# Designing a minibinder against HypA

The target is the hydrogenase expression protein HypA from Bacteroidota.

Target sequence: MDIKQFLFSLPDKVAPEAVEGLSTLFHFDIADAGLFTVKLDNGKFDVSEGLTGEATCKVTSSAEVLEKLLSKELNPMMAMMTGKLKISNVGEMLKYAKMFGLM

Starting minibinder: DEDEIELFEEALEEIFEGNYEEAKDIVEKIDEEELVERFKENIKDYPKEEREELIKYFRKVFRQIKEYIEEELAQ

Structure prediction before any mutation:
């Protein structure tokens, strides 16, 4: 699975009404895949390379770990319990976990 | 019967399903220090400095989860 392709496909997979009124900014620091920013701002859904803006939540993992999480081969709780997945703001992640395909 | 890791996993599953009262009941059974000791066992092969930062991070995660449950119940 290509992590960049997955993240950049998210605006096409999420219904506009599902993100209306939402405001958040996620940084993804994914070893071996790159740095990404996912921004939701009042119905506008942007994904870009690099870490831009001020993140509400930062997600750190390796490409292999994230691929396994997305394919449901790895339990997110176990990834967190073994230090392989770091999430700086779990409450924010829980609000958006289904959208990211992580729960 | 269940260890702290299993309780933690069950609480997260209840949160995912929207069962916030059940998640709260489970989290209240969890002893933070026992949970952290289990986390330390899982990361024992990490370098010492990295382990110290991971432990600080994990305590924050546990506290954030408790805060999230309370926020949902207050709505």
């Amino acid at each position: 699975m290509d992590i960049k392709q997955f993240l950049f496909s998210l605006p096409d997979k999420v219904a506009p009404e599902a993100v209306e009124g939402l405001s958040t900014l996620f940084h993804f620091d994914i070893a071996d895949a790159g740095l990404f920013t996912v921004k939701l701002d009042n119905g506008k859904f942007d994904v870009s390379e690099g870490l831009t803006g001020e993140a509400t939540c930062k997600v750190t993992s390796s490409a292999e770990v994230l691929e396994k999480l997305l394919s449901k081969e790895l339990n997110p709780m176990m990834a967190m319990m073994t230090g392989k997945l770091k999430i700086s703001n779990v409450g924010e992640m829980l609000k958006y976990a289904k959208m990211f395909g992580l729960m | 019967d269940e260890d702290e890791i299993e309780l933690f996993e069950e609480a997260l599953e209840e949160i995912f399903e929207g069962n916030y009262e059940e998640a709260k009941d489970i989290v209240e059974k969890i002893d933070e220090e026992e949970l952290v000791e289990r986390f330390k066992e899982n990361i024992k092969d990490y370098p010492k400095e990295e382990r110290e930062e991971l432990i600080k991070y994990f305590r924050k995660v546990f506290r954030q989860i408790k805060e999230y449950i309370e926020e949902e119940l207050a709505q």

Every structure and binding outcome here comes from prediction, and nothing has been measured.

## Binder helices 1 and 4

Q: What does Y57R do in the binder's fourth helix?

A: It is predicted to be very harmful. Binder Tyr57 rests against target Lys86 and Ile87 and hydrogen-bonds to the Ile87 backbone. With arginine, the complex cannot be modelled reliably. A flexible, positive side chain probably makes a poor substitute for a flat ring beside a lysine.

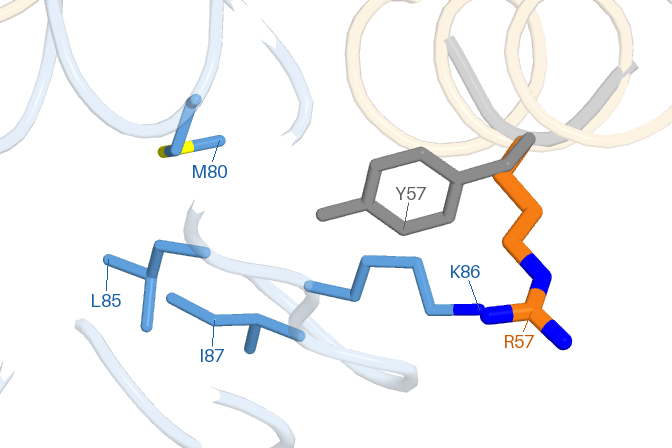
Y57R, overlaid on the earlier pose near target Met80, Leu85, Lys86 and Ile87, with the old side chain gray, the new one orange and target residues blue. The close-ups each come from a single predicted structure, whose polar contacts are dashed; the text follows the consensus of the predictions, so the two can differ.

Q: How does L12K fare in helix 1?

A: This mutation is also predicted to be very harmful. Binder Leu12 lies against target Met77, while the lysine candidate has no dependable pose. The likely cost is putting a charge into a greasy contact.

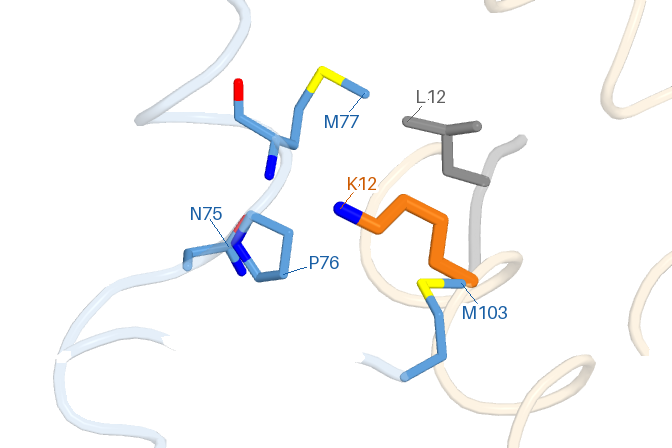
L12K beside target Asn75, Pro76, Met77 and Met103.

Q: What about Q64F, further along helix 4?

A: The prediction is strongly harmful. Binder Gln64 hydrogen-bonds to the backbone of target Ser88 and Val90 and touches Asn89. A phenylalanine side chain cannot make those bonds, which may be why the binder's placement becomes uncertain.

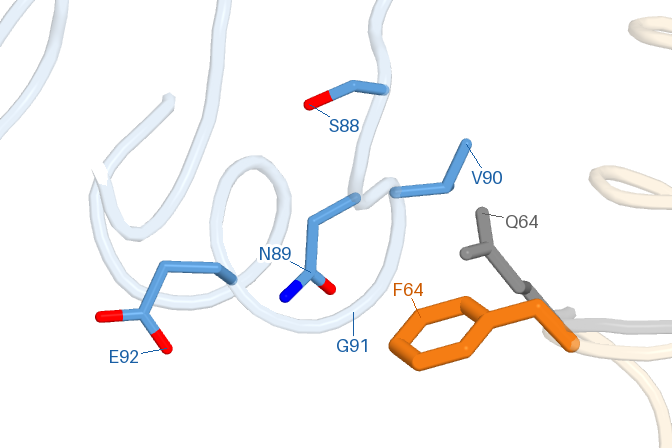
Q64F, overlaid on the earlier pose near target Ser88 through Glu92.

Q: What happens when N42E, E50R and Y68F come together?

A: The trio is predicted to be harmless but no improvement, so the starting design remains the current lead. In helix 3, binder Asn42 hydrogen-bonds to the target's Met81 backbone and touches Thr82, whereas Glu42 leans on Met78 and Met81. Binder Arg50 grazes target Thr82 and Gly83, where Glu50 has no lasting contact. Binder Phe68 keeps the tyrosine's contacts with target Gly91 and Leu94 and adds Lys95. Other contacts come and go, so gains and losses may cancel.

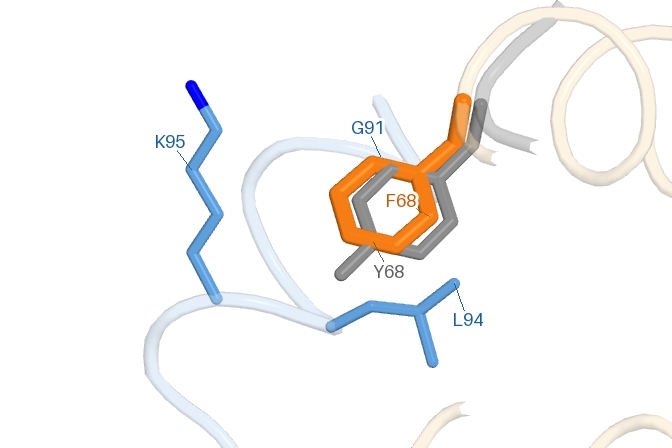
Y68F beside target Gly91, Leu94 and Lys95.

Q: And L12D, Y57L and K60D as a set?

A: Together they are predicted to be very harmful, and no trustworthy pose emerges. The candidate puts a charge where binder Leu12 meets target Met77, removes the Tyr57 ring from the target's Lys86 and Ile87, and replaces binder Lys60, which only brushes target Ser88. The first two seem likelier culprits, but their effects cannot be separated.

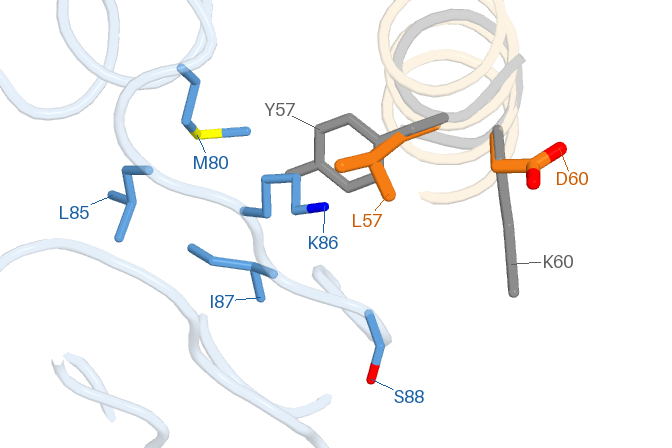
Y57L and K60D, overlaid on the earlier pose near target Met80 and Leu85 through Ser88.

Q: What does K60S do alone?

A: It is predicted to be harmless, with no real gain, and is not kept. Serine gives up the lysine's faint touch on target Ser88, and binder Gln64 slips off target Asn89. Neither contact appears to matter much.

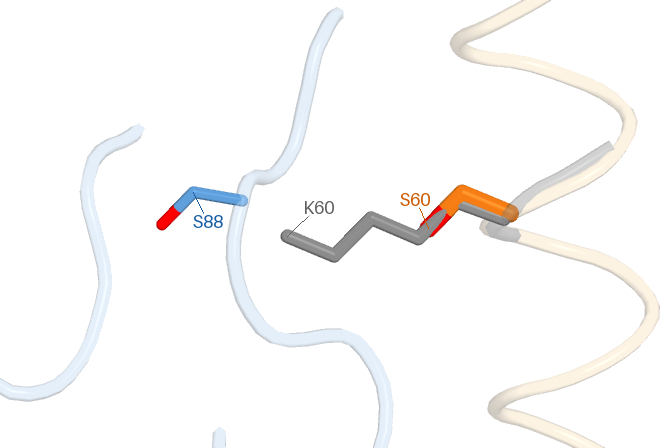
K60S beside target Ser88.

## Around the target's Met81 and Thr82

Q: How does N42L fare in helix 3?

A: It is predicted to be harmful, leaving the pose in doubt. Leucine is close to binder Asn42 in size but cannot make its hydrogen bond to the target's Met81 backbone. The Glu42 candidate also loses that bond without an overall penalty, so this site may simply prefer a polar residue, although that candidate's other mutations blur the comparison.

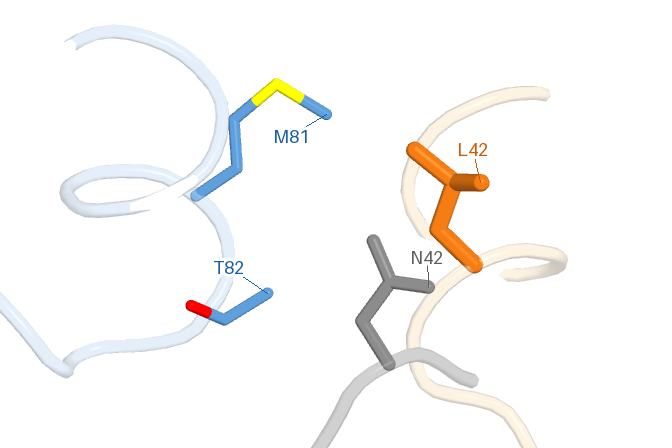
N42L beside target Met81 and Thr82.

Q: What about its neighbour, with I43F?

A: This too is predicted to be harmful. Binder Ile43 sits against target Thr82, and the phenylalanine version finds no convincing pose. The larger ring may crowd the interface or the binder's own core.

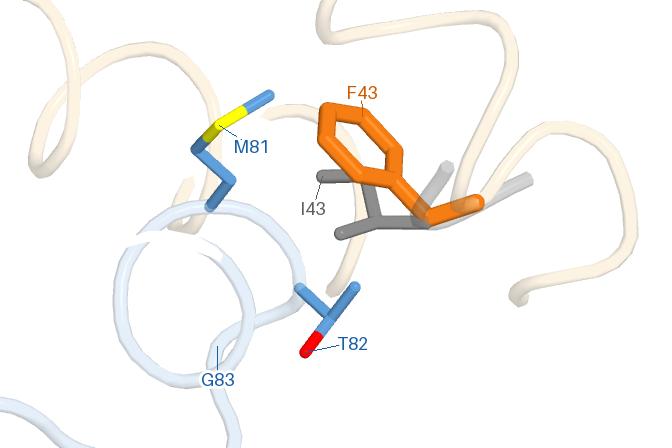
I43F beside target Met81, Thr82 and Gly83.

Q: What does Y46W do in the following loop?

A: The mutation is predicted to be very harmful. Binder Tyr46 hydrogen-bonds to the backbone of target Thr82, and with tryptophan the docking is unreliable. Tryptophan can donate a hydrogen bond, but probably not from the spot a tyrosine hydroxyl reaches.

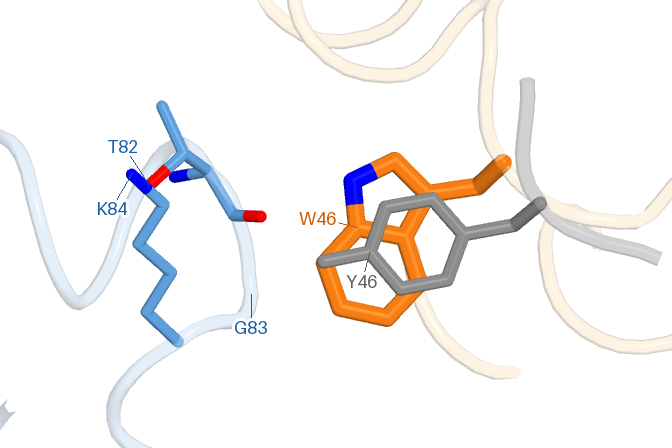
Y46W beside target Thr82, Gly83 and Lys84.

Q: How do F8Y, F39Y and Q64M fare together?

A: The combination is predicted to be harmful and gives no reliable complex. Binder Phe8 and Phe39 both press on target Met81, so the tyrosines bring hydroxyls to a nonpolar patch. Methionine at binder position 64 cannot reproduce glutamine's bonds to the target's Ser88 and Val90 backbone. Any of the three could be responsible.

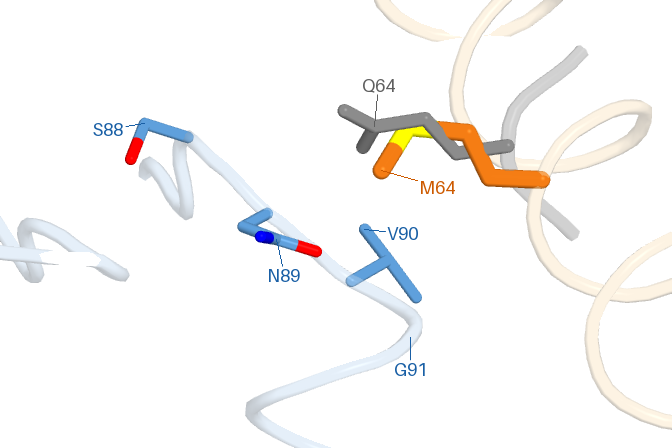
Q64M beside target Ser88, Asn89, Val90 and Gly91.

Q: And a candidate with F8L, E9P and Y68L?

A: This set is predicted to be helpful and becomes the current lead. Binder Leu8 keeps the contact with target Met81. Where binder Glu9 touches only target Met77, Pro9 reaches Met77, Met78 and Met81. Binder Leu68 merely skims target Gly91 and Leu94, which the tyrosine lies against.

Elsewhere, binder Phe39 gains target Gly83, while binder Ile43, Gln64 and Ile65 let go of target Thr82, Asn89 and Val90, respectively. Proline often strains a helix, but its nonpolar ring may suit these methionines better than glutamate does. The credit belongs to the whole set.

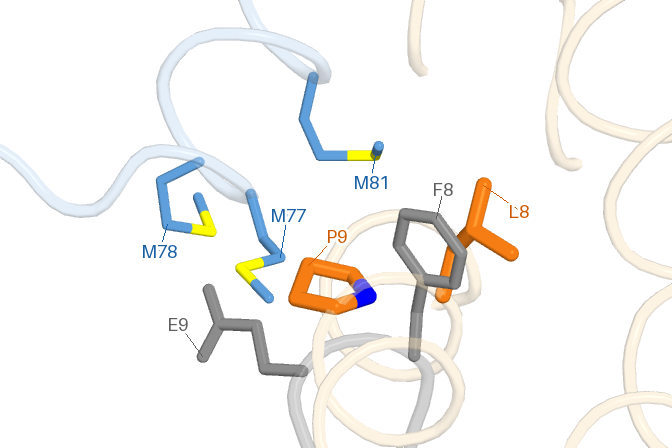
E9P and F8L beside target Met77, Met78 and Met81.

## Helix 4 and its neighbours on helix 1

Q: What does Y57F do to the current lead?

A: It is predicted to be very harmful, and the pose becomes uncertain. Phenylalanine keeps the ring that lies on target Lys86 and Ile87 and lacks only the hydroxyl. That points to the hydrogen bond with the Ile87 backbone as important, consistent with the arginine and leucine candidates also faring badly.

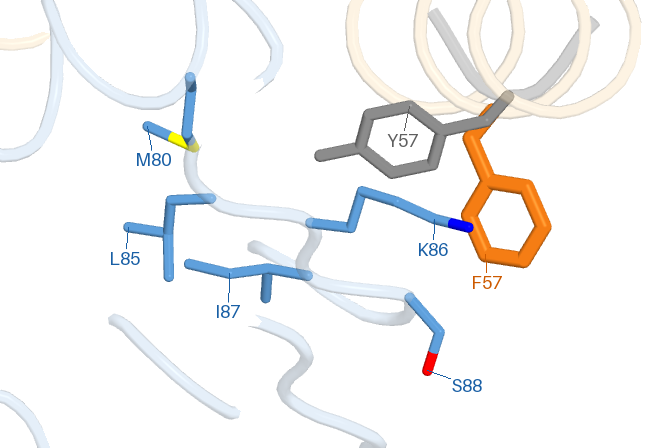
Y57F beside target Met80 and Leu85 through Ser88.

Q: What about F58I, one position along?

A: Predicted to be helpful, F58I joins the current lead. Isoleucine contacts target Met81 just as phenylalanine does. Binder Tyr57 gains a hydrogen bond to the target's Leu85 backbone, while binder Phe39 loses target Gly83. The smaller side chain may let helix 4 settle more favorably against the target's loop.

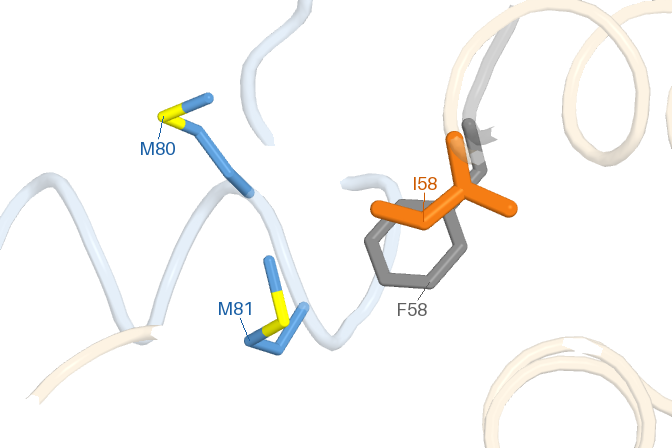
F58I beside target Met80 and Met81.

Q: How do L12Y, E13R and Q64Y fare together?

A: They are predicted to be very harmful, with no credible pose. The candidate replaces binder Leu12 on target Met77, binder Glu13 with its hydrogen bond to target Asn75, and binder Gln64 with its bonds to the target's Ser88 and Val90 backbone. All three replacements are bulkier and may not fit, but none can be blamed individually.

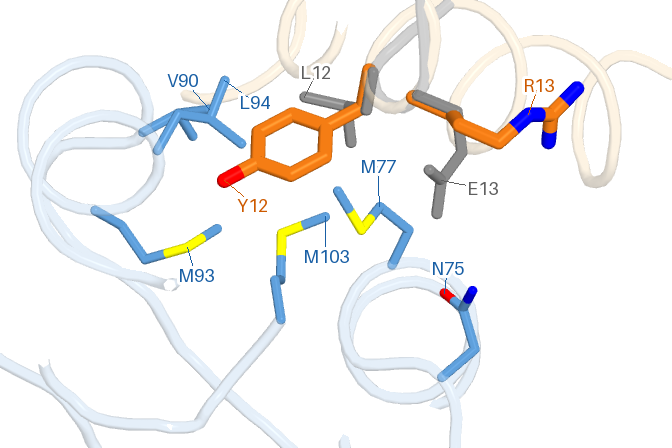
L12Y and E13R, overlaid on the earlier pose near target Asn75, Met77, Val90, Met93, Leu94 and Met103.

Q: What happens with L68F?

A: The predicted effect is very harmful. Binder Phe68 sits more fully on target Gly91 and Leu94 than leucine does, binder Leu8 picks up target Met77, and binder Gln64 regains target Asn89. However, binder Ile5, Leu8 and Pro9 all lose target Met81.

The ring may tilt the binder, improving a contact at one edge at the expense of a more valuable patch. Phe68 is tolerated in the earlier candidate with N42E and E50R, so its cost seems to depend on the surrounding sequence.

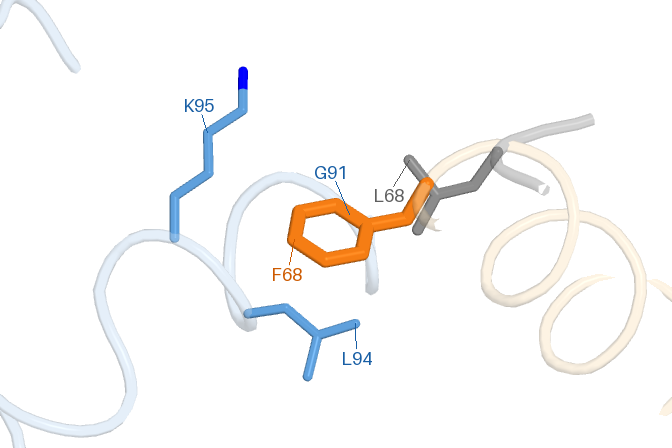
L68F beside target Gly91, Leu94 and Lys95.

Q: And L54G, near the start of helix 4?

A: It is predicted to be very harmful. Binder Leu54 covers target Gly83 and Lys86, and the glycine candidate cannot be placed with confidence. Glycine removes that packing surface and may also loosen the helix carrying Tyr57.

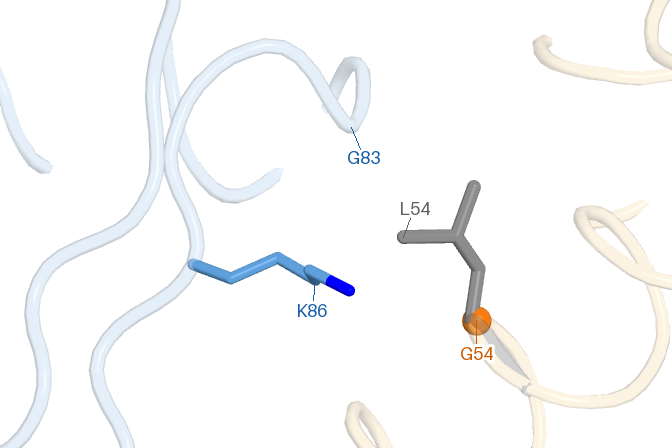
L54G beside target Gly83 and Lys86.

Q: What does K60E do?

A: It is predicted to be helpful and enters the current lead. Binder Lys60 only brushes target Ser88, and glutamate makes no persistent contact, so the contacts do not explain the gain. Since serine here is neutral in the starting design, the benefit may come from adding negative charge, perhaps attracting target Lys86 at a distance.

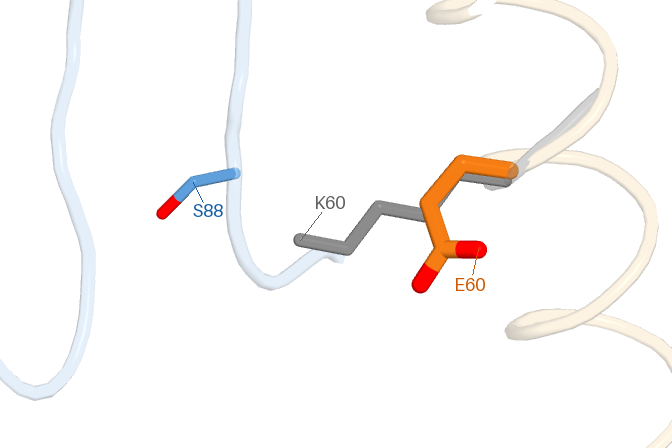
K60E beside target Ser88.

## What HypA wants from a binder

The best design carries F8L, E9P, F58I, K60E and Y68L. It is predicted to be far better than the start, with a confidently modelled interface.

Final minibinder: DEDEIELLPEALEEIFEGNYEEAKDIVEKIDEEELVERFKENIKDYPKEEREELIKYIREVFRQIKELIEEELAQ

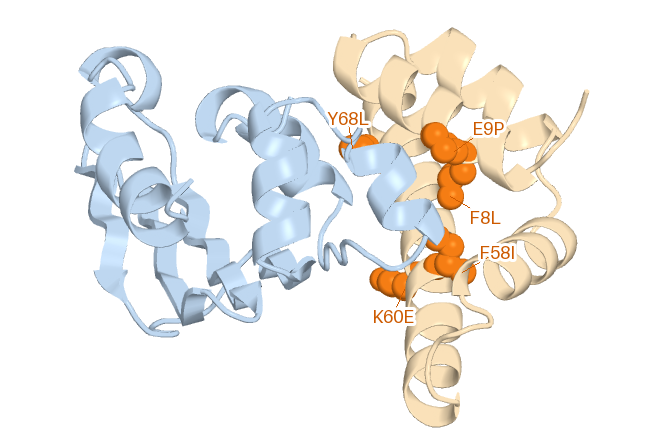
The final complex, with the target pale blue, the binder pale orange and side chains that differ from the start as orange spheres.

The predictions favor nonpolar cover for the target's methionines. Binder Ile5, Leu8, Pro9, Phe39 and Ile58 surround target Met81, and binder Leu12 spans target Met77 and Met80. Binder Val61 meets target Met80 and Val90, while binder Ile15 and Phe16 cover target Leu94. Bigger is not necessarily better: isoleucine outperforms phenylalanine at binder position 58, and leucine does so at 68 in the improved design.

They also favor well-placed hydrogen bonds to the target's backbone: binder Asn42 to Met81, Tyr46 to Thr82, Tyr57 to Leu85 and Ile87, and Gln64 to Ser88 and Val90. Binder Leu54 supplies nonpolar packing alongside them, binder Glu13 bonds to target Asn75, and glutamate is preferred at the binder's peripheral position 60.

The models argue against a charge at binder position 12, leucine at 42, larger rings at 43 or 46, glycine at 54, and giving up the Tyr57 hydroxyl or the Gln64 amide. They also warn against gaining contact at the edge if it costs the packing around target Met81.